# Tuning a minibinder against a peptidyl-prolyl isomerase

The target is a peptidyl-prolyl cis-trans isomerase from Coriobacteriia.

Target sequence: MDRANKAGRTAYLRYKGGVLGEEPLDDRSTGDPLAVVIGTMQLPRGVEEAVVGMEVGEARSIEVPPELGYGAYQDKLASWHLKGMVEHGYDLKAGDVVFWTNPDDGRRMPAWVTEETADMVKLDFNHPFAGKTLAYWVELVDLR

Starting binder: MNEETAKIIAILFLYLYRTSKKKLKKFFKNMTEEERKEVFEELAKILGGDKEKLEKIYRDVKK

Modelled complex:
Amino acid sequence: MDRANKAGRTAYLRYKGGVLGEEPLDDRSTGDPLAVVIGTMQLPRGVEEAVVGMEVGEARSIEVPPELGYGAYQDKLASWHLKGMVEHGYDLKAGDVVFWTNPDDGRRMPAWVTEETADMVKLDFNHPFAGKTLAYWVELVDLR
Amino acid sequence: MNEETAKIIAILFLYLYRTSKKKLKKFFKNMTEEERKEVFEELAKILGGDKEKLEKIYRDVKK
Repeated sequence: MDRANKAGRTAYLRYKGGVLGEEPLDDRSTGDPLAVVIGTMQLPRGVEEAVVGMEVGEARSIEVPPELGYGAYQDKLASWHLKGMVEHGYDLKAGDVVFWTNPDDGRRMPAWVTEETADMVKLDFNHPFAGKTLAYWVELVDLR
Repeated sequence: MNEETAKIIAILFLYLYRTSKKKLKKFFKNMTEEERKEVFEELAKILGGDKEKLEKIYRDVKK
């Protein structure tokens, strides 16, 4: 399929996806199709590449490896923090999600609490799909 | 907050809704009002405009 013929065009899609082997968390498979401009990085690269190769009216199930999804898991994005330095830190347990306020710049970032001790929590700032193979179902409803 | 961060939070939110409503309520309480608004805007997109499901989720976290 000639990718240059589709770049900049608007694809009307239905899709659902998530981690391979798990129930999809990103489900746009019902209702009105989503309008996506090809080449604008609105979807994972592996999904966009599949759309480029599809005919109007086609649906596919695809597996998206991390390099074409949300990237590798990065150990450096998970680190230990003192509970006293985290808002409500002594209430956090492994499995919790928290908005962490970076003391250096005041930015608030979501983090997964993966471990904790009496006085510390391990905060994981990776994308929830980092390092994961994803499974997507995609339908190309129209191309304009 | 930017659209990518809102999408990440919405994914985490739905994961917790599926696995532990207690942890979801804790996360929701940790958000600012602006963050809550942005999360629910993104949830509306993910749920394909299913207003009944979105309202149920909101009621469940406010209990």

All structures and binding changes here come from computational prediction, and none has been measured.

## Mutant 1: positions 27 and 35

The binder changes from F to D at position 27 and E to Y at position 35. On helix 2, F27 covers the target's strand residues V97, V98 and F99. On helix 3, E35 touches target F99 and forms a salt bridge with target R108.

Predicted binding collapses, so the starting design remains the parent sequence. No reliable bound arrangement emerges. Putting a charge against a hydrophobic strand is probably costly, though either mutation could be responsible.

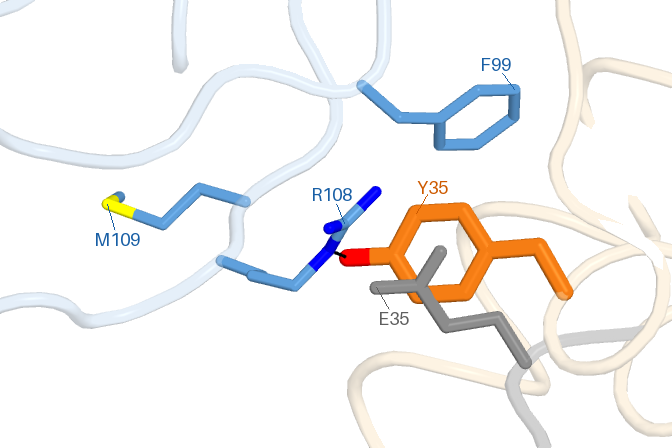
E to Y at position 35, with the old side chain gray, the new one orange, and target F99, R108 and M109 blue. Only one of the repeated predictions is pictured each time, with dashes for its possible hydrogen bonds; the text goes by what most predictions agree on, which may be fewer bonds.

## Mutant 2: positions 16 and 27

Next come L to K at position 16, on helix 1, and F to N at position 27. Both original residues touch target V97.

Affinity is expected to fall sharply, and the pair is discarded. Again the binder cannot be placed with confidence, plausibly because polar groups replace hydrophobic ones.

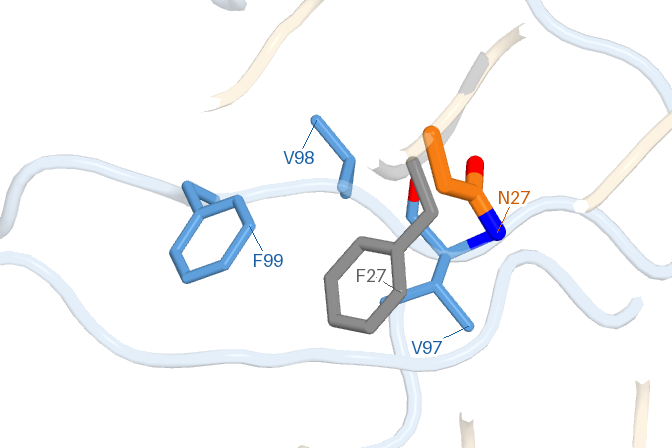
F to N at position 27, beside target V97, V98 and F99.

## Mutant 3: position 46

The mutation is I to F at position 46, where helix 3 only grazes the target strand from L25 to R28.

This is predicted to improve binding, and F46 joins the parent sequence. The ring rests against target D26, suggesting it spans a gap that isoleucine leaves open.

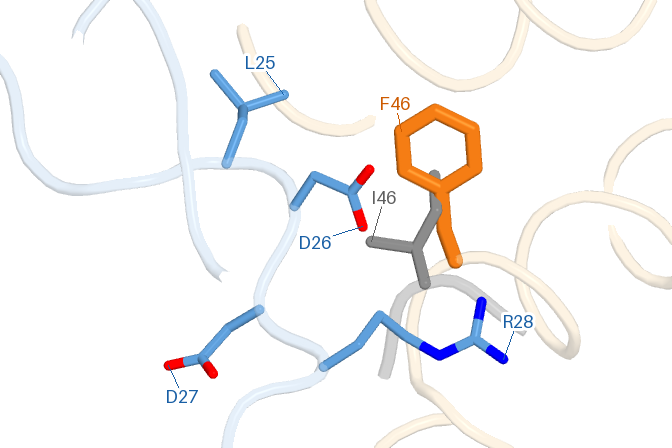
I to F at position 46, along target L25 to R28.

## Mutant 4: position 45

Next door, K to L at position 45 replaces a lysine that just brushes target R28.

Predicted affinity is essentially unchanged, and lysine stays. The leucine hydrogen-bonds to target R28 through its backbone, which needs no particular side chain.

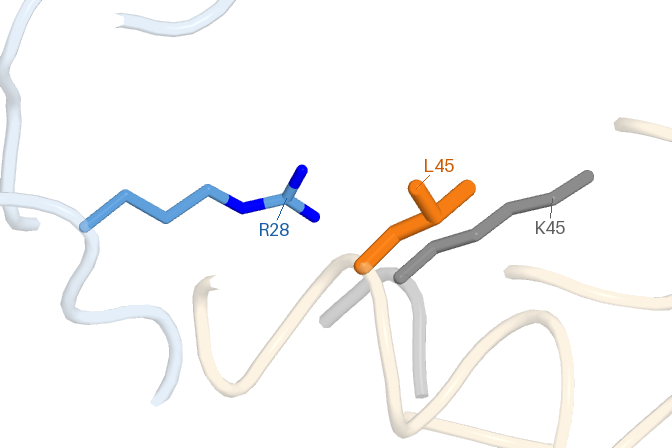
K to L at position 45, near target R28.

## Mutant 5: position 27

Here F to I at position 27 alone replaces the ring lying across target V97, V98 and F99.

The modelled interface deteriorates badly, so phenylalanine stays. Isoleucine reaches target V97 and F99 but misses V98. Some contacts form elsewhere, while binder K23 and K26 lose hydrogen bonds to the backbone of target A94 and D91. Hydrophobicity alone seems insufficient here.

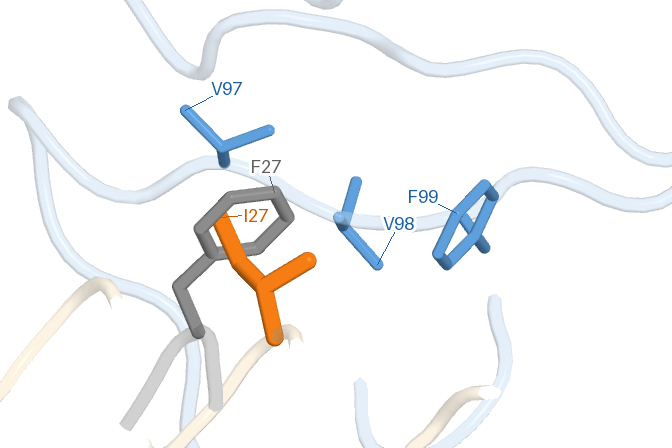
F to I at position 27, facing target V97, V98 and F99.

## Mutant 6: position 16

With L to F at position 16, a side chain touching target V97 grows larger.

The predicted effect is negative, and leucine is retained. The ring adds contact with target W112, but binder F27 loses target V98 and binder K23 loses its bond to target A94. The bulk may displace helix 2.

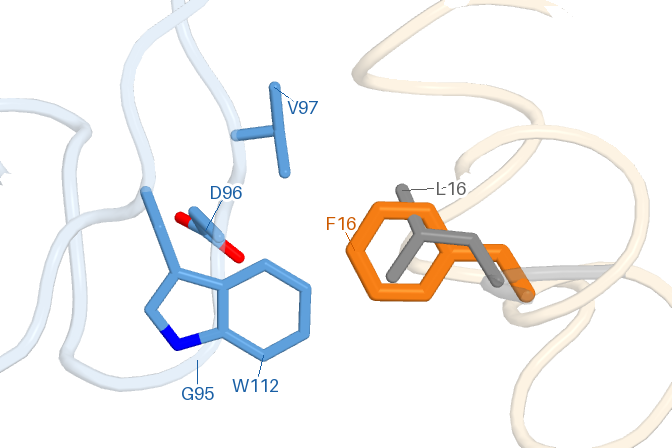
L to F at position 16, with target G95, D96, V97 and W112.

## Mutant 7: positions 14 and 27

This mutant pairs L to V at position 14, which touches target L25, with F to S at position 27, over target V97 to F99.

It is expected to be a weaker binder and is dropped. Valine still meets target L25, while serine hydrogen-bonds to the backbone of target V97. That bond probably cannot replace the ring's packing, although the mutations' effects are not separated.

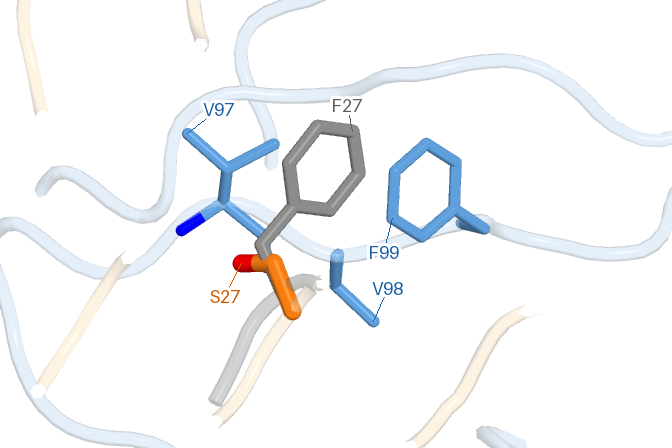
F to S at position 27, against target V97, V98 and F99.

## Mutant 8: position 46

Now F to K at position 46 swaps the ring beside target D26 for a positive charge.

Modelled binding holds level, and the parent sequence keeps F46. Lysine forms a salt bridge with target D26 and a backbone hydrogen bond with target D27, which may offset the lost packing.

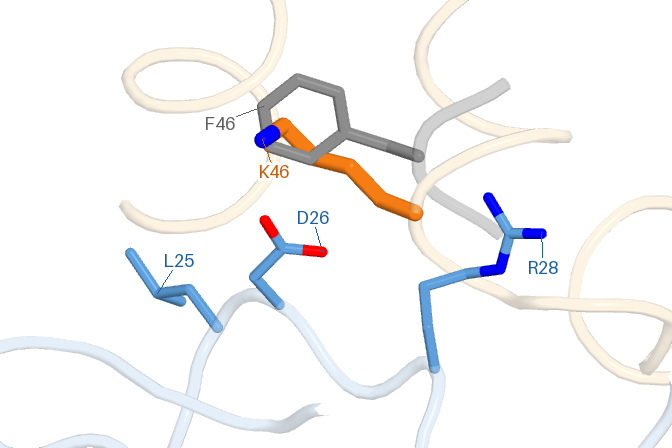
F to K at position 46, near target L25, D26 and R28.

## Mutant 9: position 27

The mutation F to V at position 27 shrinks the side chain covering target V97 to F99.

It is predicted to impair binding and is not kept. Valine reaches only target V97, presumably leaving the strand poorly covered. The contacts do not explain why isoleucine fares worse still.

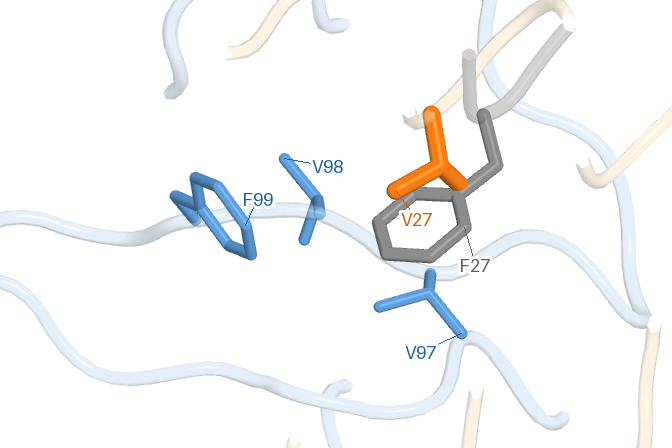
F to V at position 27, with target V97, V98 and F99.

## Mutant 10: position 8

On helix 1, I to V at position 8 trims a residue touching the target's loop at H127 and P128.

The predicted effect is neutral, so isoleucine stays. Valine preserves these contacts, suggesting the extra carbon is dispensable.

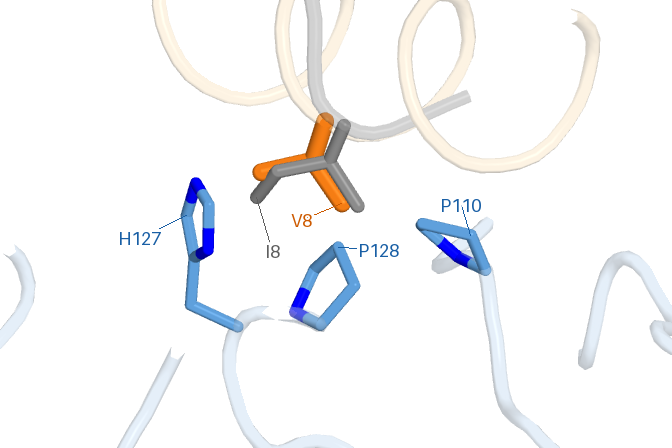
I to V at position 8, beside target P110, H127 and P128.

## Mutant 11: position 11

One turn along, I to W at position 11 enlarges a residue nestled against target P128 and F129.

This is expected to reduce affinity and is set aside. Tryptophan keeps target F129 but trades P128 for L25, and binder K23 loses its bond to target A94. The ring may fit the loop poorly.

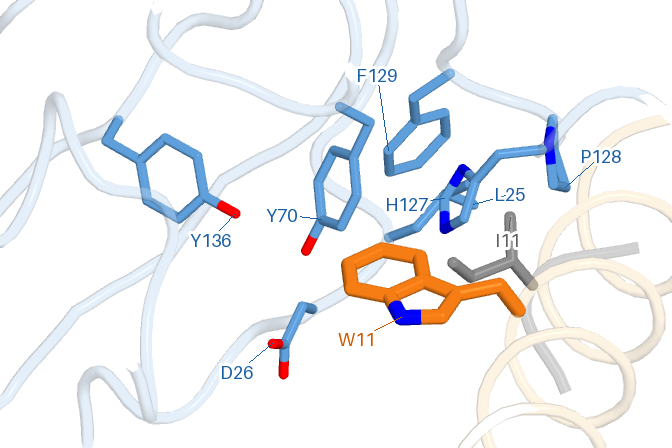
I to W at position 11, among target residues including L25, P128 and F129.

## Mutant 12: positions 18 and 46

Here R to H at position 18 accompanies F to D at position 46. The arginine, on helix 1, hydrogen-bonds to the backbone of target E23 and P24, while the phenylalanine touches target D26.

Expected affinity barely moves, and neither mutation is adopted. Histidine touches target E23 without those bonds, and aspartate forms a salt bridge with target R28. Losses and gains may cancel.

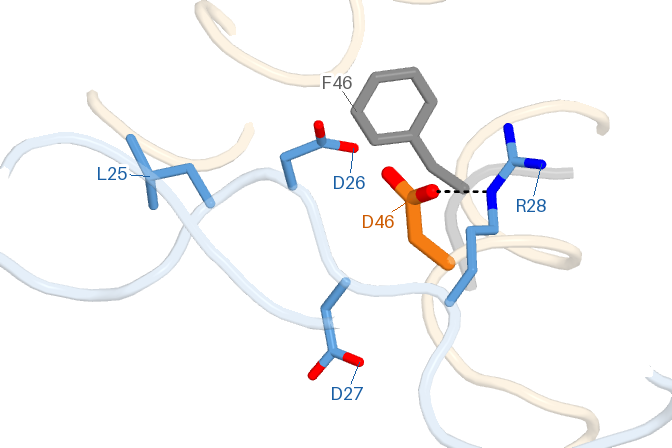
F to D at position 46, along target L25 to R28.

## Mutant 13: positions 18 and 26

This mutant combines R to S at position 18, beside target E23 and P24, with K to G at position 26. The lysine bonds to the backbone of target D91 and pairs with target D96.

The predicted effect is strongly negative, so the parent sequence stands. Neither replacement keeps a steady target contact. Lost polar bonds probably matter, and glycine may also loosen helix 2.

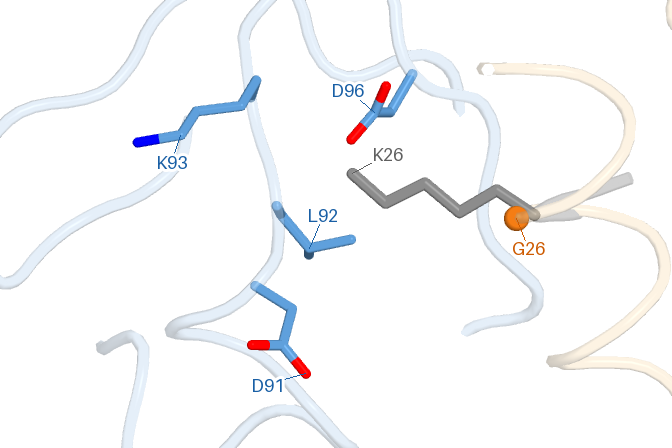
K to G at position 26, near target D91, L92, K93 and D96.

## Mutant 14: position 11

With I to T at position 11, the residue against target P128 and F129 becomes smaller and more polar.

The mutant is expected to bind more weakly and is discarded. Threonine keeps the same partners, so contacts alone do not explain this. Its hydroxyl may suit the nonpolar patch poorly.

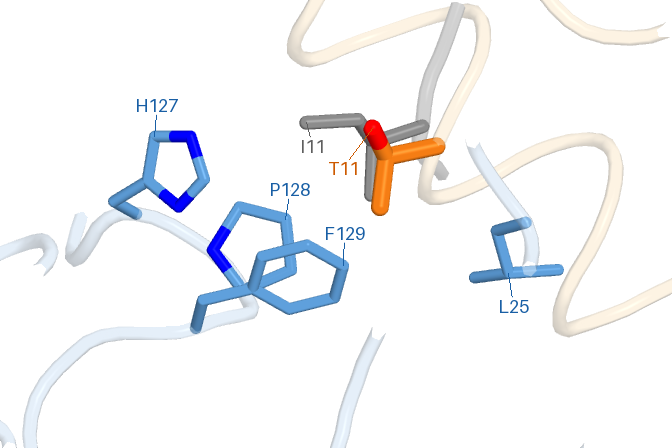
I to T at position 11, with target L25, H127, P128 and F129.

## Mutant 15: position 14

Next, L to D at position 14 puts a charge where leucine meets target L25.

The modelled interface deteriorates, and leucine stays. Aspartate hardly reaches target L25, and binder R18 loses hold of target E23. A short acid probably suits neither the hydrophobic partner nor its acidic neighbours.

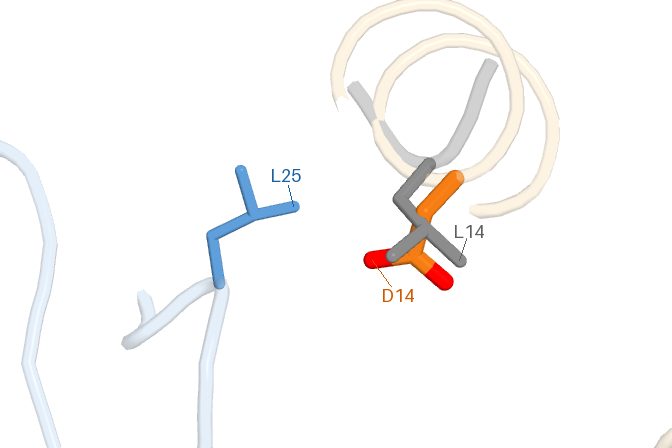
L to D at position 14, beside target L25.

## Mutant 16: positions 9 and 12

Helix 1 receives I to T at position 9 and L to S at position 12. The isoleucine touches target F99 and P110, and the leucine target V97, P110 and P128.

The pair is expected to enhance affinity greatly, and both enter the parent sequence. Threonine retains target F99, while serine touches target V97 and hydrogen-bonds to target W112. Binder M1 and L16 gain contact with target F99 and W112, respectively. Smaller side chains and the new bond may seat the helix better, but neither mutation can be credited alone.

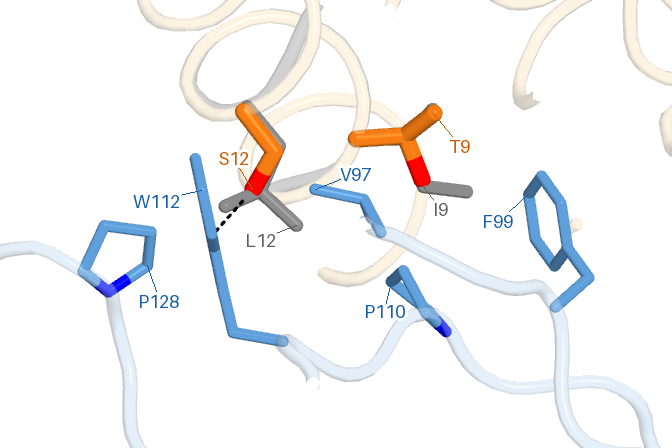
L to S at position 12 and I to T at position 9, with target V97, F99, P110, W112 and P128.

## Mutant 17: positions 8 and 23

Now I to F at position 8, beside target H127 and P128, joins K to G at position 23. That lysine bonds to the backbone of target A94 and forms a salt bridge with target D96.

Predicted binding weakens, and both are dropped. The ring adds contacts including target W112 and F125, but glycine scarcely reaches target D96. The lysine's lost bonds may outweigh the gain, or the ring may crowd the site.

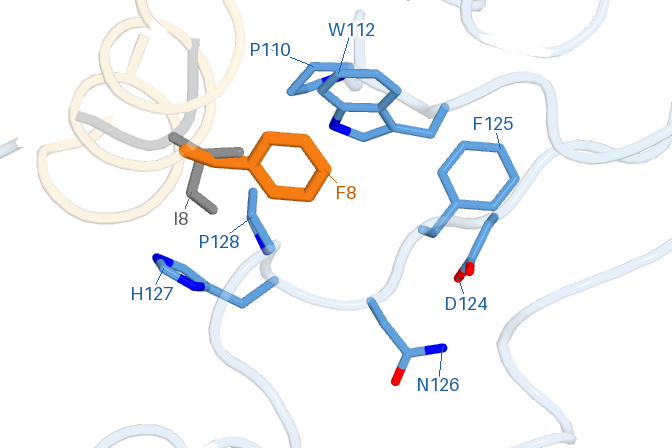
I to F at position 8, among target P110, W112 and D124 to P128.

## Mutant 18: positions 23 and 45

Here K to S at position 23, facing target A94 to D96, comes with K to Y at position 45, whose backbone bonds to target R28.

Little change in affinity is predicted, and the parent sequence stands. Serine hydrogen-bonds to target D96, perhaps standing in for the salt bridge. Tyrosine keeps the backbone bond and reaches target L34.

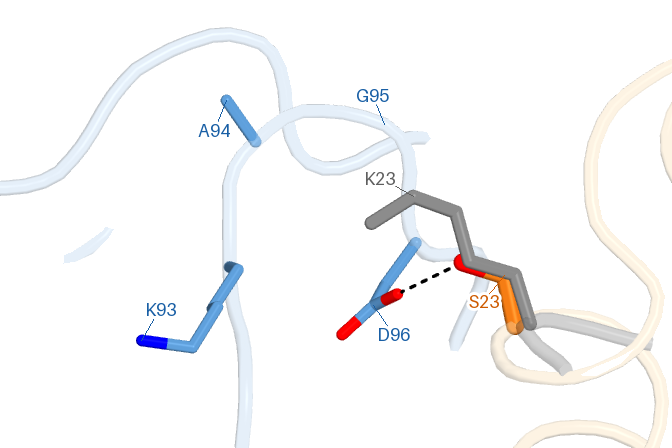
K to S at position 23, beside target K93 to D96.

## Mutant 19: position 18

The mutation R to I at position 18 replaces the arginine that touches target E23 and L25 and bonds to the backbone of target E23 and P24.

This is predicted to impair binding, so arginine stays. Isoleucine preserves the packing, but its side chain cannot hydrogen-bond, which likely contributes.

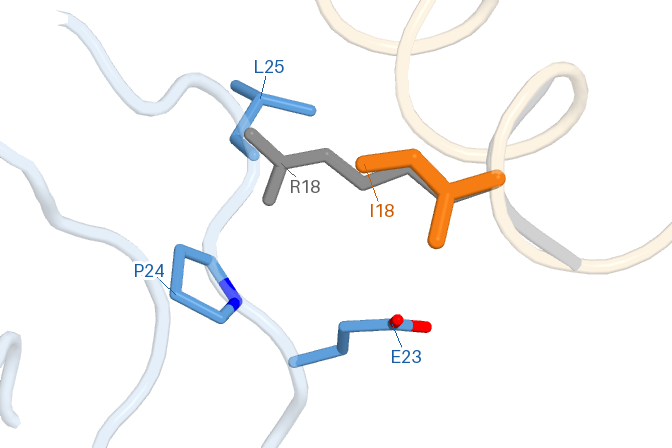
R to I at position 18, with the old binder laid onto the new pose, near target E23, P24 and L25.

## What this target wants from a binder

The best design carries I to T at position 9, L to S at position 12 and I to F at position 46. It is predicted to bind far better than the starting design, with a confidently modelled interface.

Final binder: MNEETAKITAISFLYLYRTSKKKLKKFFKNMTEEERKEVFEELAKFLGGDKEKLEKIYRDVKK

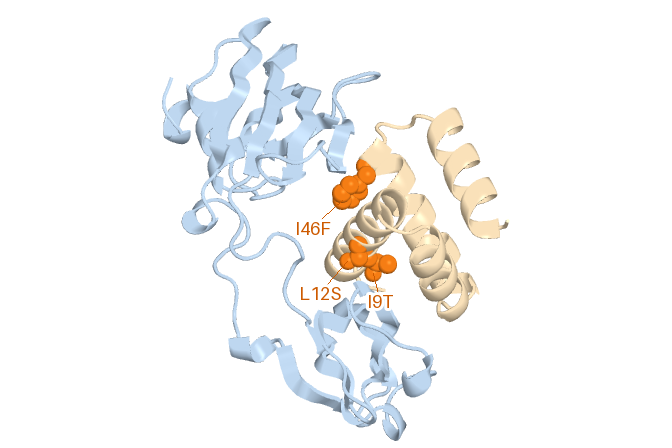
The final complex, with the target pale blue, the binder pale orange and the mutated side chains as orange spheres.

The predictions favor phenylalanine at binder position 27, spanning target V97 to F99, since every mutant replacing it fares worse. On helix 1 they favor medium-sized hydrophobic residues at positions 11, 14 and 16, isoleucine or valine at 8, and the small polar pair T9 and S12, with serine bonding to target W112.

Around this core, they favor side chains that can hydrogen-bond: binder R18 for the target's E23 and P24 backbone, and binder K23 and K26 near target D96. Histidine at 18 and serine at 23 are tolerated within double mutants. Binder position 45 is permissive, and 46 prefers phenylalanine to isoleucine but also accepts charged residues that find a partner.

The predictions argue against large rings at binder positions 11 and 16, threonine at 11, aspartate at 14 and isoleucine at 18. Glycine at 23 or 26 also looks risky, though each appears only alongside another mutation.